# Editing a nanobody against Methanospirillum acylphosphatase

The surface this nanobody covers on Methanospirillum acylphosphatase is made of a β-strand, the loop leading into it and part of a helix. It offers exposed backbone, acidic side chains and a tryptophan. Every structure and every effect on binding described here comes from computation, so each is an informed estimate that no experiment has checked.

Target sequence: MNTNKKKIVIRGSKVHEVGYRVFLLNCALKAGLSGFSASNQISPEYTQIINVCIEGDNDSIKDFEKEIRENWLVKALVDEISTHPYNKRVINIQDFIQLLYIEILNRALHF

Starting nanobody: QVQLVESGGGLVQPGRSLRLSCAASGYGTIFGYMAWYRQAPGKQRELVASINGGGITTYADSVKGRFTISRDNGKNTVYLQMNSLKPEDTAVYYCNVARDRYWGQGTQVTVSS

Modelled complex:
């Protein structure tokens, strides 16, 4: 089974704390990606960034790209979404679900 | 690399219309924010209109009802339909995508009798 990898960078004035990483995970599950991660970053220019790494067959990657192009998250203020080749390891999507769940629980239990 | 090519400017009489286009090259990139700015000689650059990925638009008060911003996501292109042009609309019009990040070189619009 041939898989491919991509890095997708989402930049905007408001892409953090609007549910975007959960939205992207749902798109990844619907597309059938085998690998997926999404992490928040602040650029030196104070732009909010989500770094998305994906892995899957070409059809799954095309389906994911279609989903994020066609389904804009209403609460987000996105400036651009860019796609790049990626050659590093991508976490298995089921493992990422566990990491994200633990992150969300830690926020809720701490406060 | 992102390249922006504006077109559609020119010299027109008051009351006429122009349609500006800005094509962004760079497959694999989708822009959420697209906008038109303008700058008259001796003035600061001002926002004319903006549109987001969901089609939500904003307009400067001076152009509301006369100008319409639109986009074609399949072509990575943003448009500005400018109707009922007035001499005070005379300016260089700049395409902006990704909120202040990428700018076109500008297209001159001159409204003069």
């Amino acid at each position: 089974m041939n898989t491919n990898k991509k890095k997708i960078v989402i930049r905007g004035s408001k892409v953090h704390e609007v549910g975007y990483r959960v939205f992207l995970l749902n798109c990844a599950l619907k597309a059938g990606l085998s690998g997926f991660s999404a992490s928040n970053q602040i650029s030196p220019e104070y732009t909010q960034i989500i770094n998305v790494c994906i892995e899957g067959d070409n059809d799954s990657i095309k389906d994911f790209e279609k989903e994020i192009r066609e389904n804009w998250l209403v609460k987000a203020l996105v400036d651009e979404i860019s796609t790049h080749p990626y050659n590093k390891r991508v976490i298995n999507i089921q493992d990422f679900i566990q990491l994200l769940y633990i992150e969300i629980l830690n926020r809720a239990l701490h406060f | 690399q992102v390249q922006l090519v504006e077109s559609g400017g020119g010299l027109v009489q008051p009351g006429r219309s122009l349609r500006l286009s800005c094509a962004a090259s760079g497959y694999g990139t989708i822009f959420g924010y697209m906008a038109w700015y303008r700058q008259a000689p001796g003035k600061q650059r001002e926002l004319v209109a903006s549109i987001n990925g969901g089609g939500i638009t904003t307009y400067a008060d001076s152009v509301k009802g006369r100008f319409t911003i639109s986009r074609d996501n399949g072509k990575n292109t943003v448009y500005l339909q400018m109707n009922s042009l007035k001499p005070e609309d005379t300016a260089v019009y700049y395409c902006n995508v990704a909120r202040d990040r990428y700018w076109g070189q500008g297209t001159q619009v001159t409204v003069s009798s």

Numbering runs sequentially along each chain, without an antibody scheme. At the start, the binder's CDR1 lies along the target strand, with backbone hydrogen bonds from G28 to target T83, from I30 to target I81, and from G32 and Y33 to target D79. In CDR3, R99 and R101 form salt bridges with target D79 and E80, respectively. Each variant is built on and compared with the template, meaning the best design so far.

## Y33E + R99Y

What happens when CDR1 takes Y33E and CDR3 takes R99Y? The pair is predicted to weaken binding, and the variant has no reliable pose. In the template, both residues meet target D79, Y33 through its backbone and R99 through a salt bridge. Removing a positive charge while adding a negative one plausibly suits this aspartate poorly, though the two effects cannot be separated.

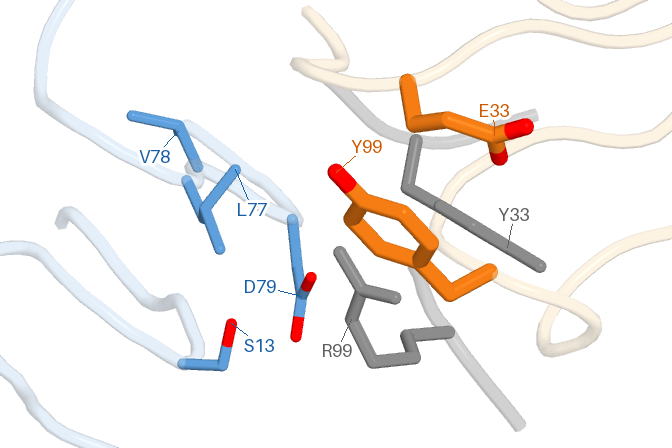
Y33E + R99Y near target S13, L77, V78 and D79, with old side chains gray, new ones orange and target residues blue. Each close-up shows one of several predicted models, with close polar atoms joined by dashes; the discussion ignores those that don't recur across predictions.

## I30K + G54H

How does the binder fare with I30K in CDR1 and G54H in CDR2? Binding is predicted to strengthen. K30 keeps the isoleucine's packing against target R69 and W72 and its backbone bond to I81, and adds a hydrogen bond to the backbone of R69. Where G54 only grazes target W72, H54 rests on V74 and hydrogen-bonds to the backbone of L73, V74 and A76. The binder's Y102 also gains a hydrogen bond to target E80.

Both new side chains give exposed target backbone a polar partner, so either could be responsible. This variant becomes the template.

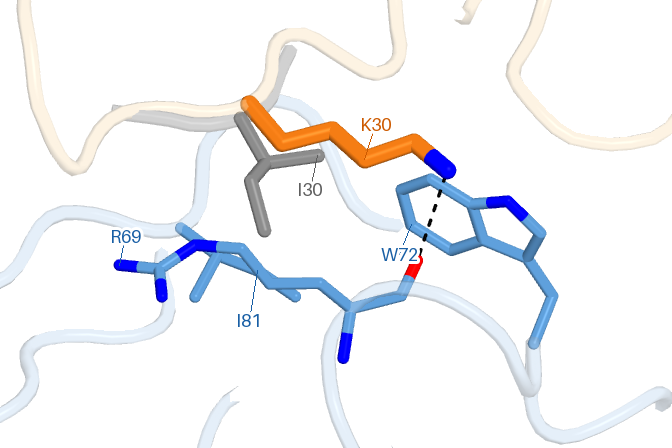
I30K beside target R69, W72 and I81.

## R99L

What does R99L do by itself? It is predicted to weaken binding sharply, leaving no convincing pose. R99 lies against target D79 and pairs with its charge. Leucine can offer nonpolar contact but neither charge nor a side-chain hydrogen bond, which suggests that the carboxylate needs a polar neighbour.

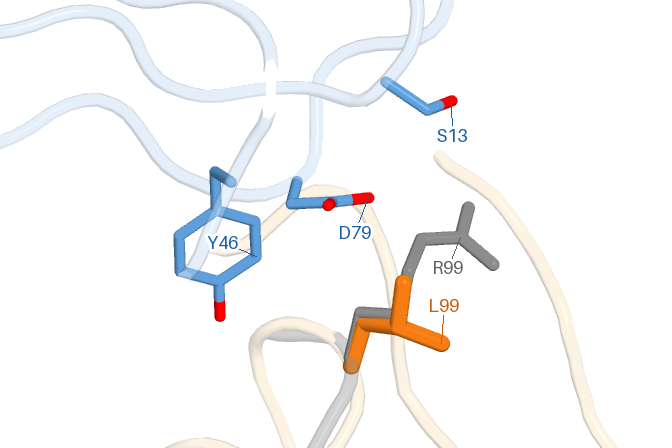
R99L with target S13, Y46 and D79.

## G32L + G53V

What follows from G32L in CDR1 together with G53V in CDR2? The prediction is much stronger binding. G32 offers only its backbone bond to target D79; L32 keeps that and packs against W72, V78, D79 and I81. V53 turns a glancing contact with target W72 into packing against W72, L77 and V78.

Together they appear to cover a hydrophobic patch that the glycines leave bare, though their separate shares are unknown. The gain comes despite the binder losing a hydrogen bond from G28 to target T83 and another from Y102 to target E80. Both edits enter the template.

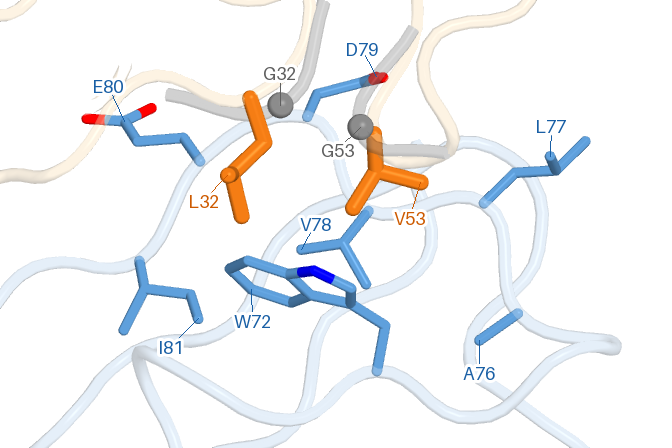
G32L + G53V among target W72, L77, V78, D79 and I81.

## Y33V + N52D

Where do Y33V and the CDR2 edit N52D lead? Predicted binding drops steeply, and the complex cannot be placed with confidence. Y33 now packs on target D79 besides bonding to its backbone, while N52 just brushes target L77. Valine may be too short to keep that packing, or aspartate may be unwelcome beside a nonpolar residue near an acidic strand.

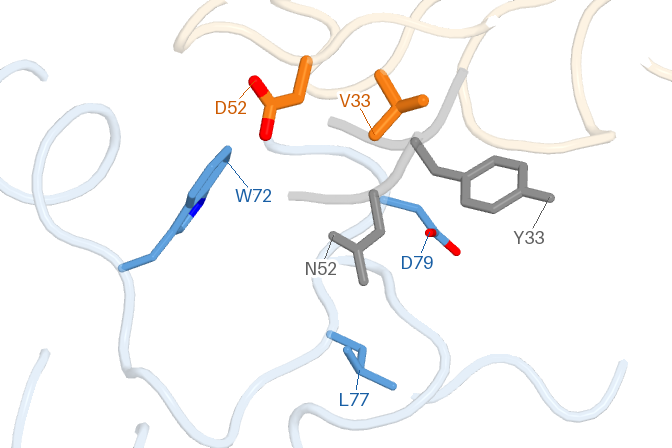
Y33V + N52D near target W72, L77 and D79.

## H54T

How does H54T compare with the template? It is predicted to weaken binding greatly, and no dependable pose emerges. H54 packs on target V74 and hydrogen-bonds to the backbone of V74 and A76. Threonine can also form hydrogen bonds, but it probably lacks the reach and shape to serve this loop.

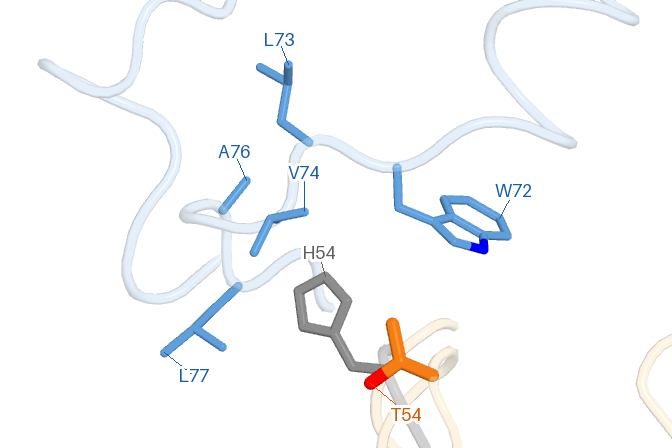
H54T laid onto the template's pose, beside target W72, L73, V74, A76 and L77.

## F31G

What is the effect of F31G in CDR1? A large loss of binding is predicted, with no trustworthy pose. F31 packs against target E80, a modest contact that hardly explains so much. Glycine may also loosen a stretch of CDR1 whose backbone has to line up with the target strand.

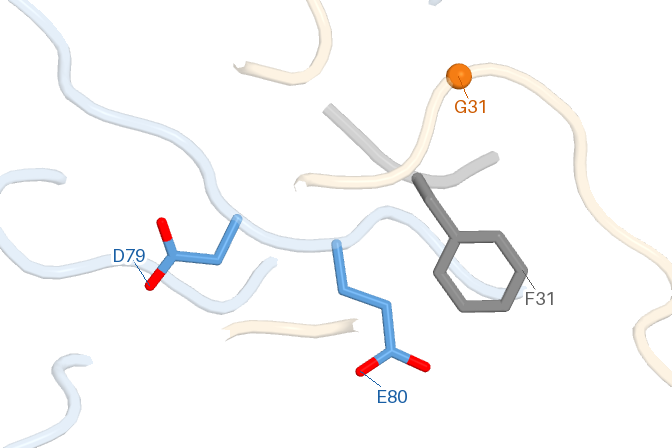
F31G next to target D79 and E80.

## V53A + R99L

What comes of combining V53A with R99L? The combination is predicted to weaken binding severely, and its pose is unresolved. Alanine has less surface to offer target W72, L77 and V78, and leucine cannot keep the salt bridge to target D79. Since R99L alone is already costly on an earlier template, this says little about alanine at position 53.

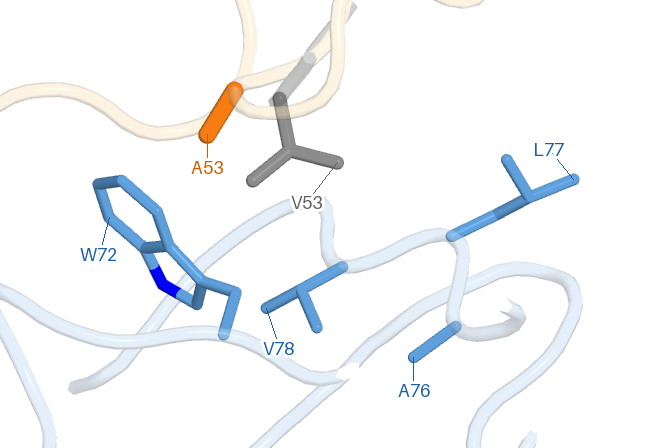
V53A facing target W72, A76, L77 and V78.

## K30Q

What does the single edit K30Q bring? It is predicted to strengthen binding. In the current template, K30 bonds to the backbone of target R69 and I81 but no longer packs against R69. Q30 keeps those bonds and restores that packing, perhaps because a neutral amide sits more comfortably beside an arginine than lysine does. Elsewhere in the binder, Y102 regains its hydrogen bond to target E80, while F31 stops packing there. Q30 is carried forward in the template.

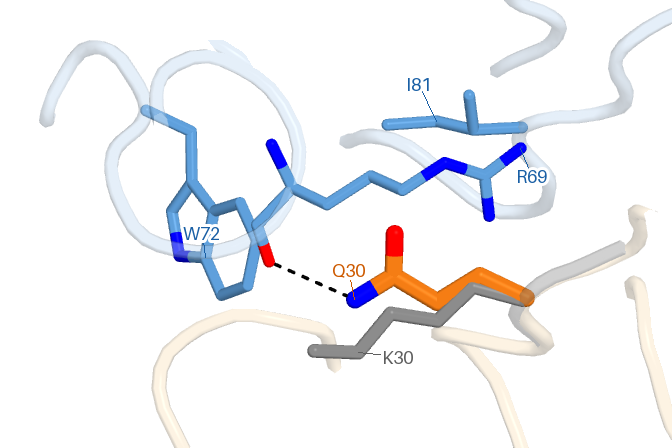
K30Q beside target R69, W72 and I81.

## Q30Y + R101E

How do Q30Y and the CDR3 edit R101E play out? Much weaker binding is predicted, without a credible pose. Tyrosine replaces the flexible amide at target R69 with a bulky ring. R101 packs against target R11, a like charge, but also forms a salt bridge with target E80. Glutamate could relieve the first pairing only by making the second repulsive. Either edit might account for the loss.

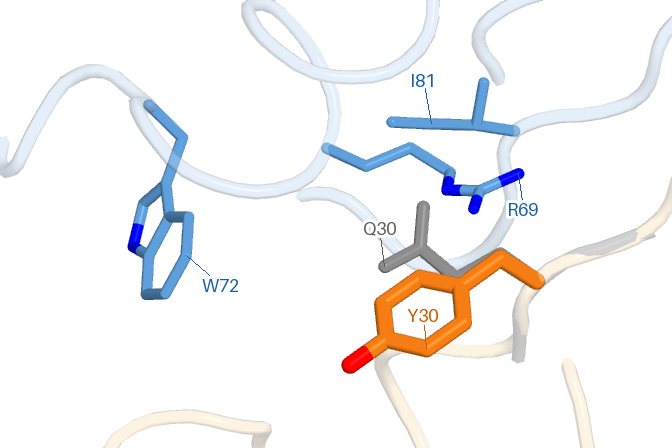
Q30Y with target R69, W72 and I81.

## Q30R + L32E

What if Q30R is paired with L32E? The variant is predicted to bind far more weakly, and its placement is uncertain. Arginine brings positive charge back beside target R69. Glutamate puts a carboxylate where L32 nestles among target W72, V78 and I81, next to the acidic D79. Burying that charge looks the likelier problem, since lysine is workable at position 30, but neither edit is isolated.

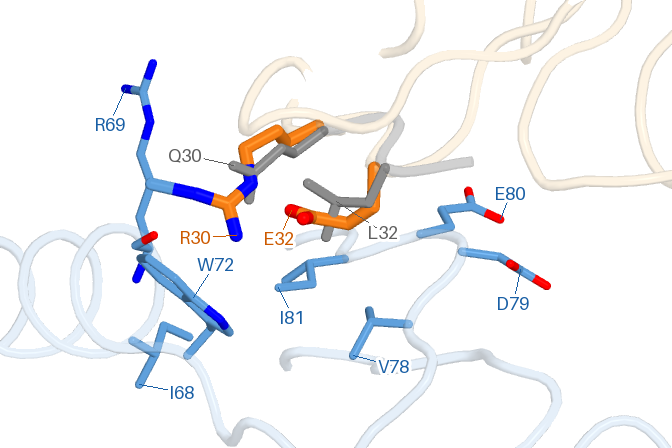
L32E + Q30R among target R69, W72, V78, D79 and I81.

## Q30R + Y33R

And how does Q30R fare alongside Y33R? This pair is predicted to weaken binding heavily, with no settled pose. Arginine at position 33 might seem a natural partner for target D79, but the binder's R99 already fills that role, and the tyrosine ring that packs there is gone. Arginine at position 30 may also repel target R69, so the cause remains open.

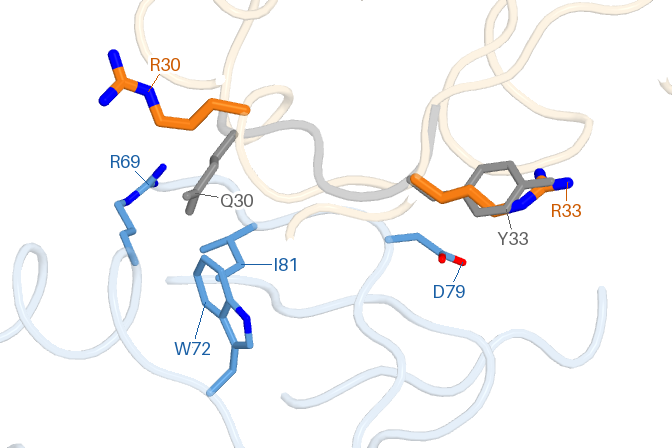
Q30R + Y33R laid onto the template's pose, near target R69, W72, D79 and I81.

## F31V + R99K

What is the result of F31V with R99K? Modelled binding falls a long way, and no firm pose is found. F31 by now makes only faint contact with target D79 and E80. R99 has a hydrogen bond to target S13 as well as its salt bridge to D79. Lysine keeps the charge, so the contacts give no clear explanation. Its different hydrogen-bonding geometry could matter, as could a role for F31 in shaping CDR1.

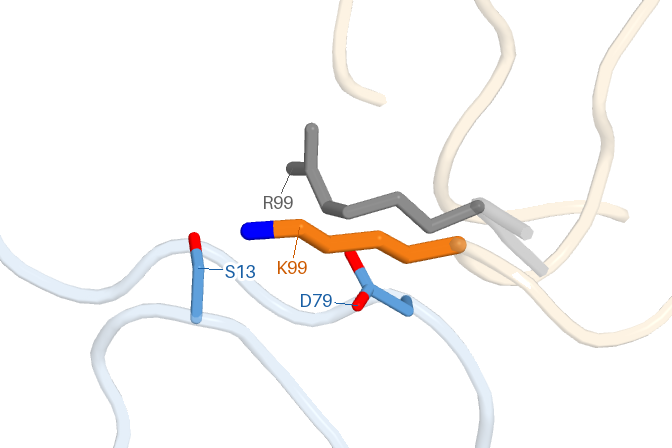
R99K near target S13 and D79.

## Y33E + A98G

How does the design respond to Y33E plus A98G in CDR3? The edits are predicted to weaken binding substantially, leaving the pose in doubt. Glutamate replaces the ring lying against target D79 with a like charge. Glycine removes the methyl group that rests on target E80 and may make CDR3 more flexible. Both are plausible costs.

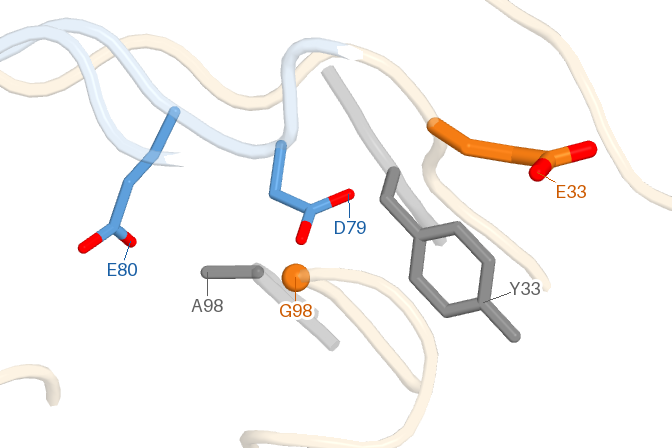
Y33E + A98G beside target D79 and E80.

## L32W + H54Y

What do L32W and H54Y do together? Binding is expected to be much weaker, and the variant lacks a reliable pose. Tryptophan may overfill the space that L32 occupies between target W72, V78 and I81. Tyrosine holds its polar group farther out than histidine does and may miss the backbone of target V74 and A76. Extra aromatic bulk at both positions thus seems a poor fit.

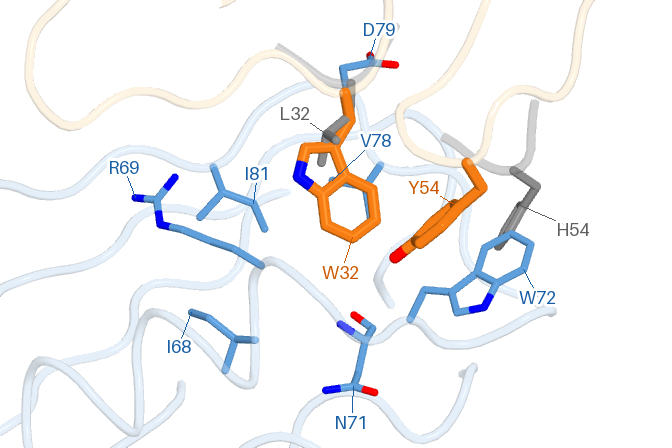
L32W + H54Y with target R69, N71, W72, V78, D79 and I81.

## V53R + Y102G

What about V53R together with Y102G in CDR3? A marked weakening of binding is predicted, with no well-defined pose. V53 sits against target W72 and L77, a nonpolar site that probably accommodates a long, charged side chain badly. Glycine at position 102 gives up the hydrogen bond to target E80. That bond comes and goes between templates, which points tentatively to V53R as the greater cost.

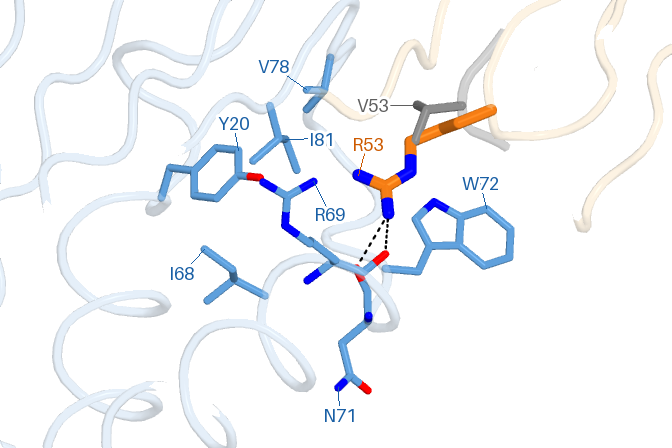
V53R with target Y20, R69, N71, W72, V78 and I81.

## R99Q

What does R99Q do on its own? It is predicted to leave binding about the same. The salt bridge to target D79 and the hydrogen bond to S13 disappear, but Q99 still packs on D79 and now hydrogen-bonds to it. The binder's Q30 gains a hydrogen bond to target R69 and F31 packs on target E80 again, while Y102 loses its bond to E80.

Set beside R99L, this suggests that position 99 needs a well-placed hydrogen-bond donor more than a positive charge. The template keeps R99.

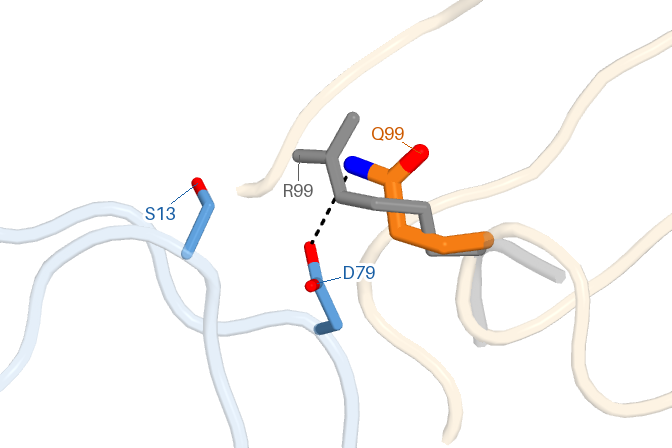
R99Q near target S13 and D79.

## L32I + R99L

How does L32I work out in combination with R99L? The pair is predicted to weaken binding drastically, and no pose stands out. Isoleucine branches closer to the backbone than leucine and might fit differently against target W72, V78 and I81. However, R99L again leaves target D79 without its polar partner and could explain the whole loss, so isoleucine cannot be judged.

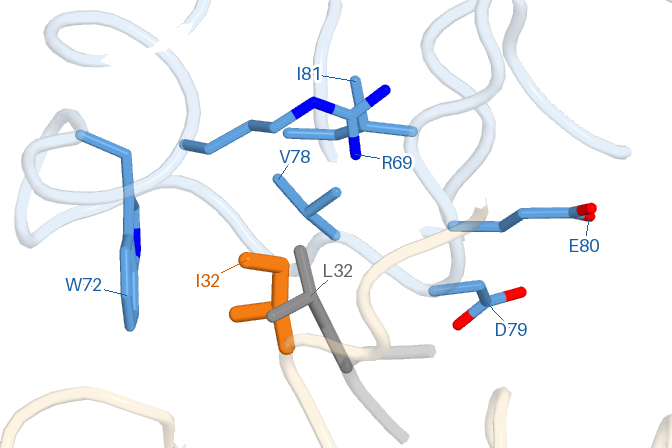
L32I among target W72, V78, D79 and I81.

## F31E + Y33K

What happens with F31E + Y33K? Predicted binding is far weaker, and the variant has no dependable placement. Glutamate at position 31 adds negative charge near target D79 and E80. Lysine at position 33 could complement D79, but it removes the ring that packs there. Both aromatics flanking the binder's L32 go at once, which may also unsettle CDR1.

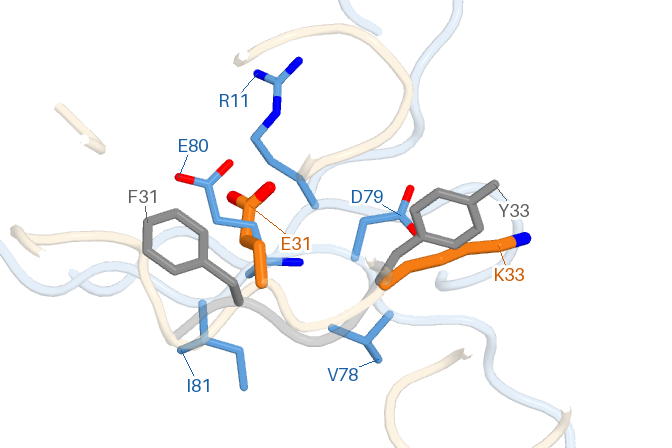
Y33K + F31E laid onto the template's pose, near target R11, V78, D79, E80 and I81.

## The resulting design

The best design overall is the template that emerges from K30Q. It differs from the start by I30Q + G32L + G53V + G54H, has a confidently modelled interface, and is predicted to bind much more strongly.

Final nanobody: QVQLVESGGGLVQPGRSLRLSCAASGYGTQFLYMAWYRQAPGKQRELVASINVHGITTYADSVKGRFTISRDNGKNTVYLQMNSLKPEDTAVYYCNVARDRYWGQGTQVTVSS

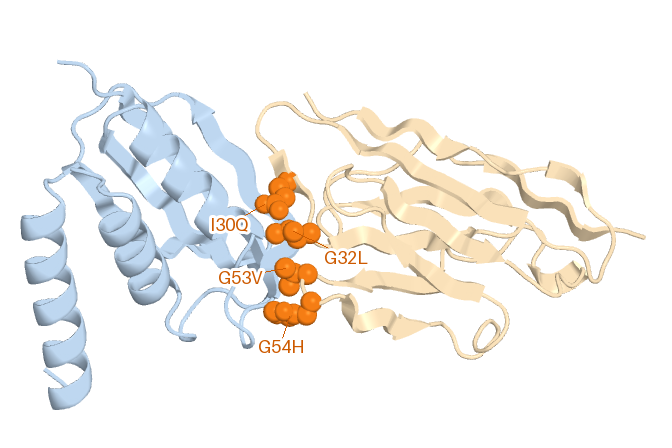
The whole final complex, with the target pale blue, the binder pale orange and side chains that differ from the start as orange spheres.

## What this target wants from a binder

The predictions favor a CDR1 whose backbone pairs with the target strand from D79 to T83, through binder positions 28, 30, 32 and 33. Beside it, they favor medium-sized hydrophobic side chains, L32 and V53, over the patch formed by target W72, L77, V78 and I81. These two are supported as a pair.

Around that patch, the preference is for polar groups with the right reach. Glutamine at binder position 30 meets target R69 and does better than lysine, while histidine at 54 engages the loop backbone at target V74 and A76 and does far better than threonine. At binder position 99, arginine or glutamine can serve target D79. The binder's A98, R101 and Y102 attend to target E80, though none is tested alone.

The clearest things to avoid are leucine at binder position 99, threonine at 54 and glycine at 31. With less certainty, because the evidence comes from paired edits, the predictions also favor keeping F31 and Y33 aromatic, keeping charge and large rings out of the hydrophobic patch, and placing no acidic side chains opposite target D79 and E80.